Reshaping a nanobody against GlnR

A tyrosine, its ring offering a broad surface on the side of a helix, marked the site where this nanobody met GlnR, a bacterial helix-turn-helix transcriptional regulator. All structures and binding outcomes described here came from computation, not measurement.

Target sequence: MSLSKITAHMVKIDPDMPLYSIGVVEDILGIPQRILRTYEEKGVIRPSRSDTNRRLYSQTDLSKIQYVHYLTHIKKVNLSGVKEIFDLLGKIPAEAREIILAESEQEIQALSEEKKKILHEGAEDIEKEILTK

Starting nanobody: QVQLVESGGGLVQAGGSLRLSCAASRSAFISYTMGWYRQAPGKQRELVADIFPFGITNYADSVKGRFTIARDNAKNTAYLQMNSLKPEDTAVYYCNAVSWFEPDRNLWGQGTQVTVSS

Computed backbone of the complex, before any changes:
């Protein structure tokens, strides 16, 4: 009977499981590895380390990285500000968080081709001003 | 609490198409990475496709070019369009939702059977 499918749900994928190497994250998200390393170096994203000390990212990390990249490259928020925004997002009710993220999604969908290139390629002025502070 | 309901599975001949739907019960949908996984008899559950909150997609190599994942945030629904189906695509397909904010960050649907006959 269909209730036997409840047993199949016992095989769960842990979204915090470290699965993705930095190269795989670059392939999935389209974000250069140098920028991904900067997010770790500045403490905004904290991937796990493998037995050989290689960065391993989770699904949760990938979702966070997307939003970090939008905040830094589109909204021009420096990394200090990104940390504050994440702290605040974690403390507000889910309904308020949804409104904020929905507004961000609408902006992303309306981006010009120039701004879409910034998301996928980075920009020297952003990297010098936003990611170093 | 978000609940996921899959639909659209069934029996189809090789070369055919199916569209799977995954409806979420709440408007918190936009904050979730939506995904489709599949599990064939005797095999481990494997990723088929993900779609992230802001629209980036990721596909297993075996389905690239044949399957398309999409989301409709206004309807709280994710879709998997499966074209050029092969017998090896036969599996139970599960919808998954992952959020980086919520304590209950990893949600699974009940699964829908897809059977592709020769």
């Amino acid at each position: 009977m269909s209730l036997s499918k409840i047993t199949a749900h016992m095989v769960k994928i842990d979204p915090d499981m470290p699965l993705y190497s930095i190269g795989v994250v670059e392939d999935i998200l389209g974000i250069p590895q140098r920028i991904l390393r900067t997010y770790e170096e500045k403490g905004v994203i904290r991937p796990s380390r493998s037995d050989t000390n290689r960065r391993l990212y989770s699904q949760t990390d990938l979702s966070k990285i997307q939003y970090v990249h939008y905040l830094t490259h589109i909204k021009k928020v420096n990394l200090s500000g990104v940390k504050e925004i994440f702290d605040l997002l974690g403390k507000i009710p889910a309904e308020a968080r949804e409104i904020i993220l929905a507004e961000s999604e609408q902006e992303i969908q309306a981006l010009s081709e120039e701004k879409k290139k910034i998301l996928h390629e980075g920009a020297e002025d952003i990297e010098k001003e936003i990611l170093t502070k | 609490q978000v609940q996921l309901v899959e639909s659209g599975g069934g029996l189809v001949q090789a070369g055919g198409s199916l569209r799977l739907s995954c409806a979420a019960s709440r408007s918190a949908f936009i904050s979730y990475t939506m995904g489709w996984y599949r599990q064939a008899p005797g095999k481990q559950r494997e990723l088929v496709a993900d779609i992230f909150p802001f629209g980036i997609t990721n596909y297993a190599d075996s389905v690239k070019g044949r399957f398309t994942i999409a989301r409709d945030n206004a309807k709280n629904t994710a879709y998997l369009q499966m074209n050029s189906l092969k017998p090896e695509d036969t599996a139970v397909y599960y919808c998954n939702a992952v959020s980086w904010f919520e304590p209950d960050r990893n949600l699974w649907g009940q699964g829908t059977q897809v059977t592709v006959s020769s």

Numbering runs sequentially along each chain, without an antibody scheme. At the start, the nanobody's CDR2 and CDR3 loops both reached that tyrosine, target Tyr67, while CDR1 lay along the helix bearing target Glu98. Each candidate carried swaps in the nanobody and was compared with the parent, the best design up to that point.

1. Ile56 to Arg in CDR2 was paired with Phe101 to Gly in CDR3. The isoleucine had rested against target Leu29 and Gln66, and the phenylalanine against target Arg97 and Leu101. The candidate ranked far lower in silico, with no reliable pose. Putting a charge beside a leucine and deleting an aromatic ring could each have cost nonpolar contact.

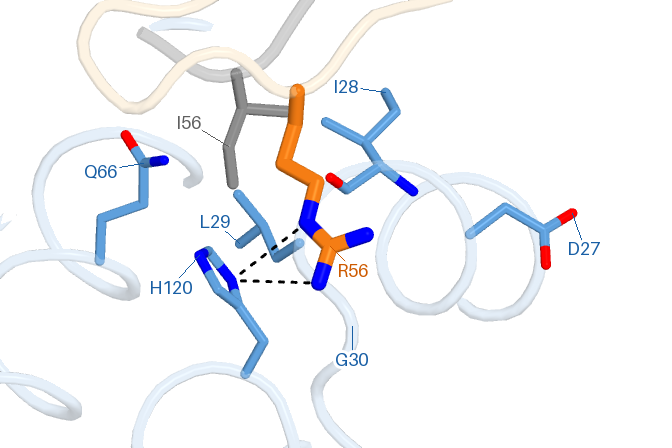
Ile56 to Arg near target Leu29 and Gln66, with the old side chain in gray, the new in orange and target residues in blue. Dashes in these pictures mark polar contacts in a single prediction; the text goes by what most predictions agree on, which may be fewer bonds.

2. Asn106 to Gln lengthened a CDR3 side chain that had hydrogen-bonded to the backbone of target Ile13 and touched Pro15. Predicted affinity was lower. The complex could not be modelled with confidence; an extra methylene may have carried the amide past its backbone partner.

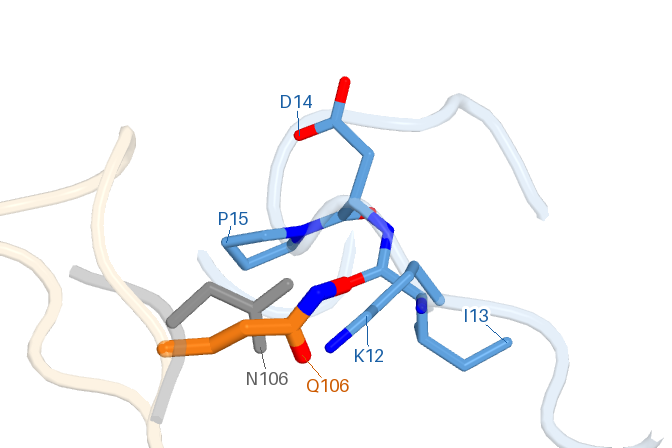
Asn106 to Gln beside target Ile13 and Pro15.

3. Phe52 to Leu removed a CDR2 ring nestled among target Ile28, Leu62, Ser63 and Gln66. The candidate outperformed the parent in silico and replaced it. The leucine kept only target Leu62, but the pose shifted, giving new hydrogen bonds from binder Asp50 to target Tyr20 and from the backbone of binder Ile30 to target Glu98. A smaller hydrophobic side chain perhaps let the whole nanobody settle more favorably.

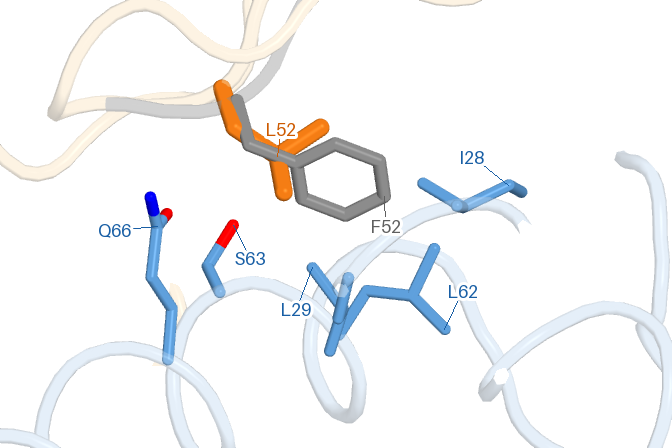
Phe52 to Leu among target Ile28, Leu62, Ser63 and Gln66.

4. Ala28 to Ile enlarged a CDR1 residue that had only grazed target Ala94 and Glu98. The swap was predicted to destabilize the complex greatly, and no dependable pose emerged. The branched side chain may have been awkward for the loop as it then lay, but the slight original contacts did not explain so large a loss.

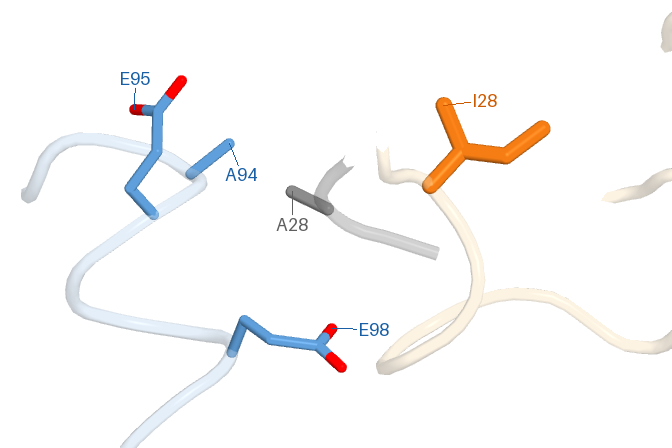
Ala28 to Ile near target Ala94 and Glu98, with the candidate superimposed on the parent's pose.

5. Ala28 to Gly came with Phe101 to Tyr. The alanine had sat at the edge of the interface, whereas the CDR3 ring now lay against target Leu89, Gly90 and Arg97. This pair scored far below the parent, and its placement was uncertain. Glycine might have loosened CDR1, or the added hydroxyl might have lacked a partner in largely nonpolar surroundings.

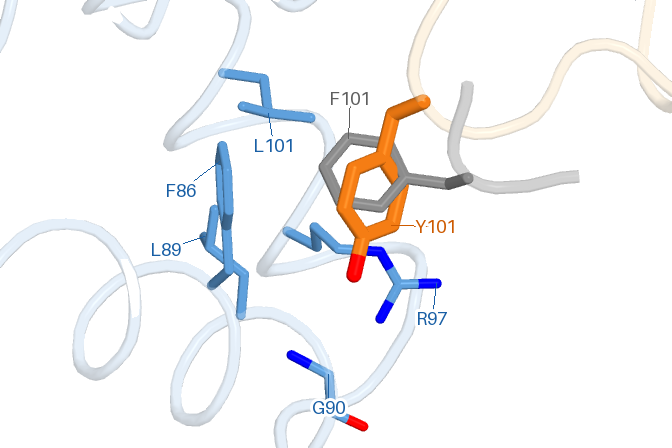
Phe101 to Tyr near target Leu89, Gly90 and Arg97.

6. Ser31 to Asp put a negative charge in CDR1, where the serine had brushed target Glu98 and Leu101. Predicted affinity was much lower, and no convincing pose was found. A carboxylate probably suited neither neighbor, being repelled by the glutamate and costly to strip of water beside the leucine.

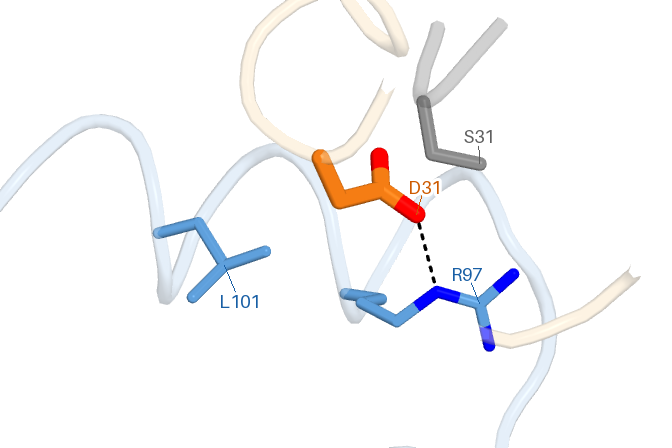
Ser31 to Asp near target Arg97 and Leu101.

7. Ile30 to Lys in CDR1 was combined with Asp104 to Tyr in CDR3. The isoleucine had lain along target Glu98, Leu101, Ala102 and Glu105, with a backbone hydrogen bond to Glu98; the aspartate had scarcely reached target Lys12. The candidate underperformed badly in silico and had no trustworthy pose. Nearby glutamates might have welcomed lysine, but its long, charged chain may have fitted poorly over the leucine and alanine. The tyrosine could equally have been responsible.

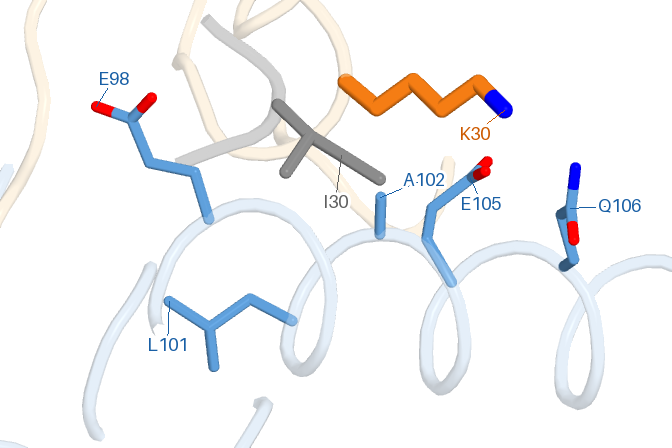
Ile30 to Lys along target Glu98, Leu101, Ala102 and Glu105.

8. Ser27 to Pro accompanied Trp100 to Tyr. The CDR1 serine had made glancing contact with target Glu95 and Glu98, and the CDR3 tryptophan had spanned target Thr60, Ser63, Lys64, Tyr67 and Leu101. The candidate ranked far lower computationally. Proline met target Glu95, while tyrosine hydrogen-bonded to target Lys64 and touched Phe86 but lost the tryptophan's other partners. Hydrogen bonds to target Tyr20 also vanished. A single ring probably could not replace the broad indole, although the proline's share was unknown.

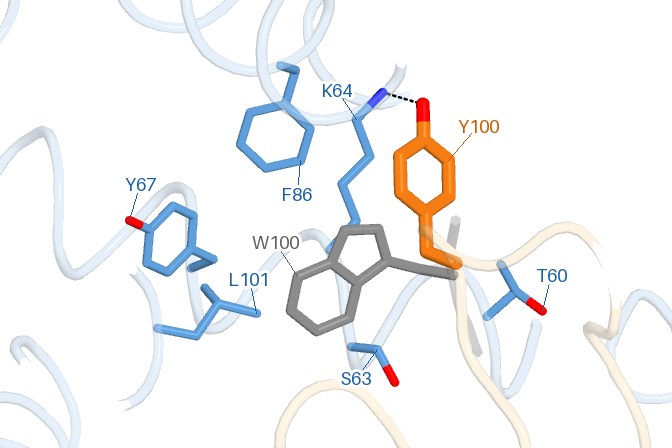
Trp100 to Tyr among target Ser63, Lys64, Tyr67 and Phe86.

9. Ile30 to Asn and Thr33 to Lys both altered CDR1. The isoleucine had covered the target helix around Leu101 and Ala102, and the threonine had hydrogen-bonded to target Ser63. Together they were predicted to destabilize the complex severely, leaving the pose unresolved. Lysine was plausibly too long for that close hydrogen bond, though the polar asparagine may also have contributed.

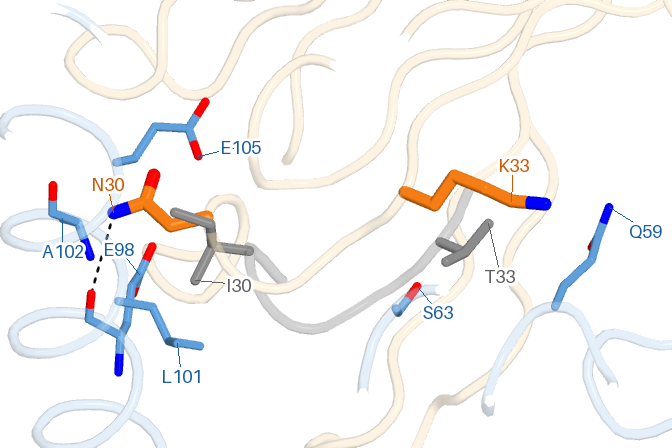
Ile30 to Asn and Thr33 to Lys, with target Ser63, Leu101 and Ala102.

10. Ile30 to Ser shrank the same helix-covering residue, while Ser99 to Asn changed a CDR3 residue in faint contact with target Thr60. The candidate scored about level with the parent, which was retained. Both new side chains touched GlnR only lightly. In a shifted pose, binder Ser31 met target Leu101 and binder Tyr32 hydrogen-bonded to target Glu98, perhaps offsetting lost bonds to target Gln59 and Tyr20.

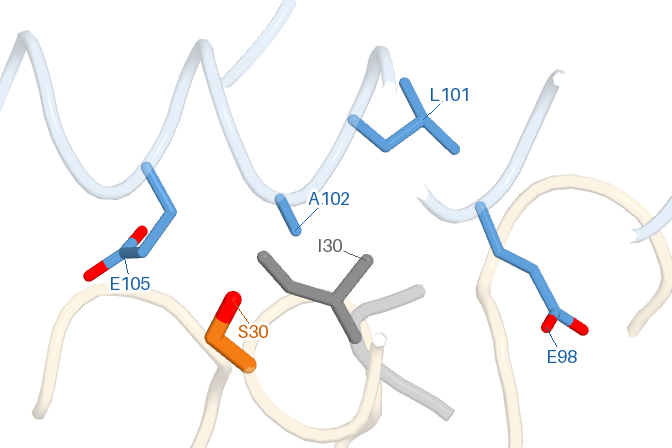
Ile30 to Ser beside target Ala102 and Glu105.

11. Thr33 to Pro was made with Asn106 to Asp. The CDR1 threonine had bonded to target Ser63, and the CDR3 asparagine now leaned on target Met17. Predicted affinity fell far below the parent's, with no credible pose. Proline has no hydroxyl for that bond and constrains the backbone, while aspartate brought charge toward a nonpolar side chain. Either could have mattered.

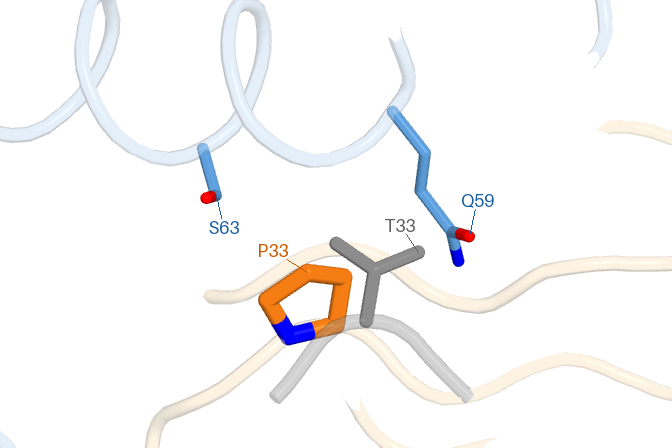
Thr33 to Pro near target Gln59 and Ser63.

12. Val98 to Ile added a carbon to a CDR3 side chain resting on target Thr60. The swap was predicted to stabilize the complex and was carried forward. Isoleucine kept that contact and reached target Met17, and binder Trp100 gained target Phe86. The fuller nonpolar fit apparently outweighed the loss of the hydrogen bond between binder Asp50 and target Tyr20.

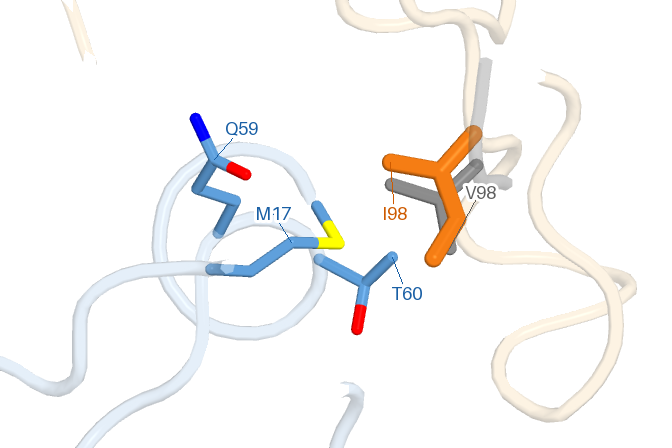
Val98 to Ile beside target Met17 and Thr60.

13. Ile56 to Ser and Ile98 to Ala trimmed two hydrophobic residues. The first, in CDR2, had contacted target Ile28, Leu29 and Gln66; the second, in CDR3, target Met17 and Thr60. The candidate scored far below the parent in silico. Serine hydrogen-bonded to target Gln66 and alanine hardly reached Thr60. The new polar bond was probably poor compensation for nonpolar surface lost in both places.

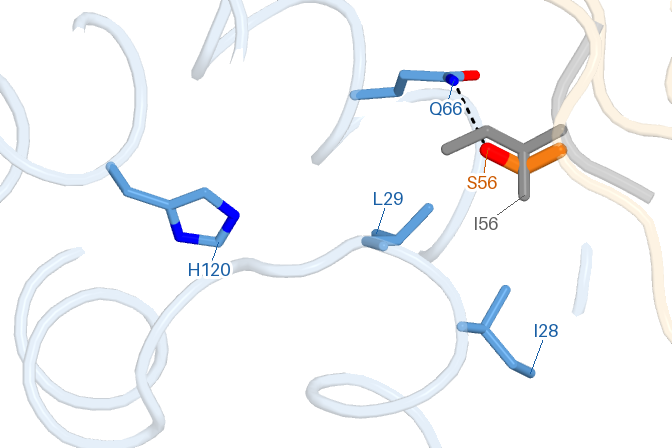
Ile56 to Ser near target Ile28, Leu29 and Gln66.

14. Ser31 to Ala was paired with Phe101 to Leu. In this parent, the CDR1 serine hydrogen-bonded to target Glu98 through both backbone and side chain, and the CDR3 ring touched target Leu89, Arg97 and Leu101. The pair underperformed by a wide computed margin. The pose shifted, alanine made neither bond, and leucine no longer reached target Leu89. Binder Ile30 also lost its backbone bond to target Glu98, suggesting that the hold on this helix had weakened.

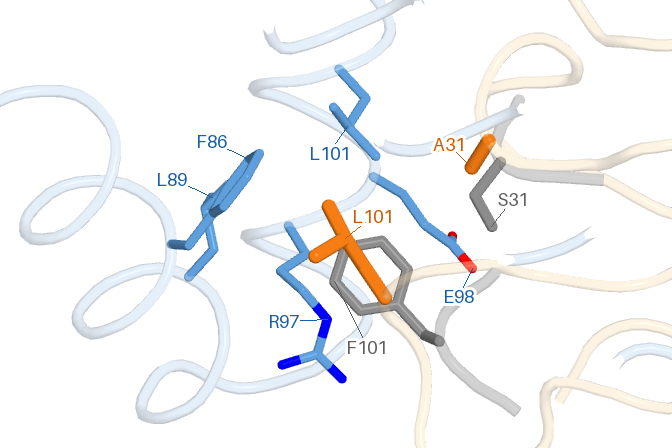
Ser31 to Ala and Phe101 to Leu, with target Leu89, Arg97, Glu98 and Leu101.

15. Pro53 to Arg and Phe54 to Lys placed adjacent positive charges in CDR2. The proline had touched target Ser63, and the ring had bridged target Gln66, Tyr67, Glu105 and Ile108. Predicted affinity was far lower. The nanobody adopted a different pose, in which arginine formed a salt bridge and hydrogen bonds with target Asp27 while lysine found no lasting partner. The new ion pair seemingly could not make up for abandoning the original aromatic contacts.

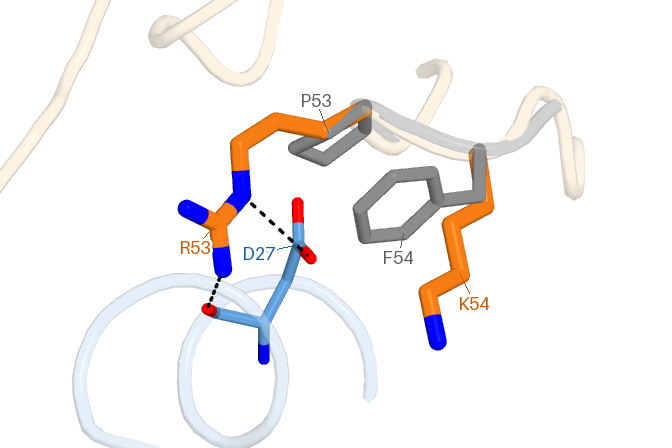
Pro53 to Arg and Phe54 to Lys with target Asp27, the parent binder being superimposed on the candidate's pose.

16. Ile30 to Ser returned, this time with Pro53 to Leu. The CDR1 isoleucine had lain against target Glu98, Leu101 and Ala102, and the CDR2 proline against target Ser63. The candidate ranked higher in the calculations and became the parent. Serine preserved the backbone bond to target Glu98 and still touched Leu101 and Ala102. Leucine extended to target Gln66 and Tyr67, with a backbone hydrogen bond to Gln66, and binder Phe54 gained target Tyr70. Fuller coverage of that helix was a plausible benefit, but neither swap was tested alone.

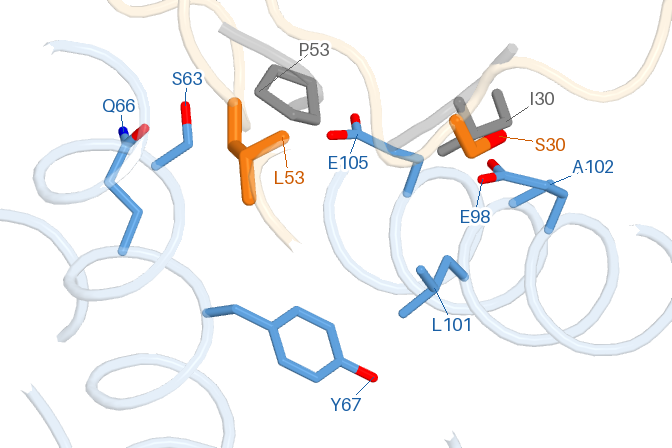
Ile30 to Ser and Pro53 to Leu, with target Gln66, Tyr67, Glu98 and Leu101.

17. Ala28 to Ile was combined with Thr33 to Asn, both in CDR1. The alanine had rested on target Glu98; the threonine had touched target Gln59 and hydrogen-bonded to Ser63. The pair outperformed the parent in silico and was kept. Isoleucine only skimmed target Glu98, but asparagine retained the Ser63 bond and bonded to both the backbone and side chain of target Gln59, as suits an amide that can donate and accept. Binder Phe29 and Ser30 gained hydrogen bonds to target Glu98 and Glu105, respectively. Since the same isoleucine had fared badly in candidate 4, its effect seemed to depend on the surrounding sequence.

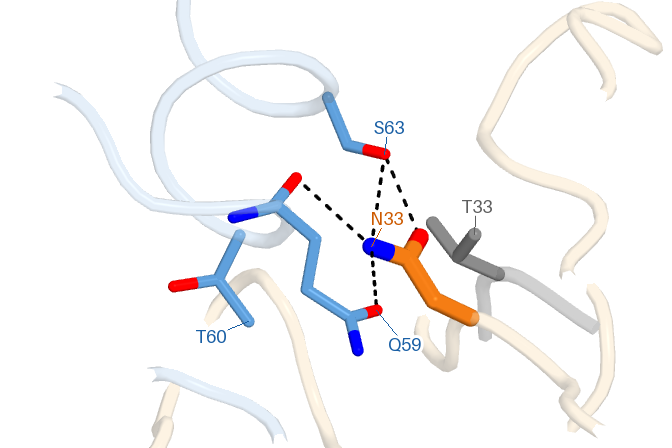
Thr33 to Asn beside target Gln59 and Ser63.

Candidate 17 was the best design overall, ranking far above the start with a confidently predicted interface. It carried Ala28 to Ile, Ile30 to Ser, Thr33 to Asn, Phe52 to Leu, Pro53 to Leu and Val98 to Ile.

Final nanobody: QVQLVESGGGLVQAGGSLRLSCAASRSIFSSYNMGWYRQAPGKQRELVADILLFGITNYADSVKGRFTIARDNAKNTAYLQMNSLKPEDTAVYYCNAISWFEPDRNLWGQGTQVTVSS

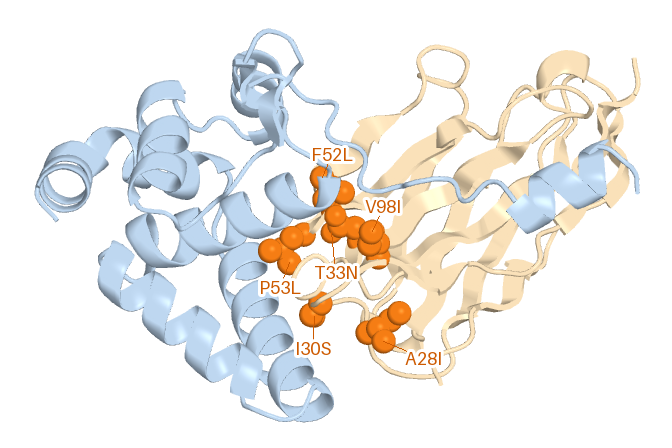
The whole final complex, with the target in pale blue, the binder in pale orange and side chains differing from the start as orange spheres.

The predictions favored a hydrophobic center on the binder. Its Trp100 and Leu53 covered target Ser63 and Tyr67, Phe54 reached target Tyr70 and Ile108, and Phe101 lay against target Phe86, Leu89 and Arg97. Every candidate that replaced one of these aromatics ranked far lower, though always with a second swap. Size had to suit the position: leucine was preferred to phenylalanine at binder position 52, against target Leu62, and isoleucine to valine at binder position 98, against target Thr60.

Around this center, the predictions favored short, neutral hydrogen-bonding residues: binder Asn33 for target Gln59 and Ser63, and binder Ser30 and Ser31, with the neighboring backbone, for target Glu105 and Glu98. The final model also held salt bridges from binder Arg71 to target Glu105 and from binder Glu102 to target Arg97. The features to avoid, by these predictions, were a negative charge beside target Glu98, long charged side chains in place of close nonpolar contacts, and polar bonds gained at the expense of broad hydrophobic coverage.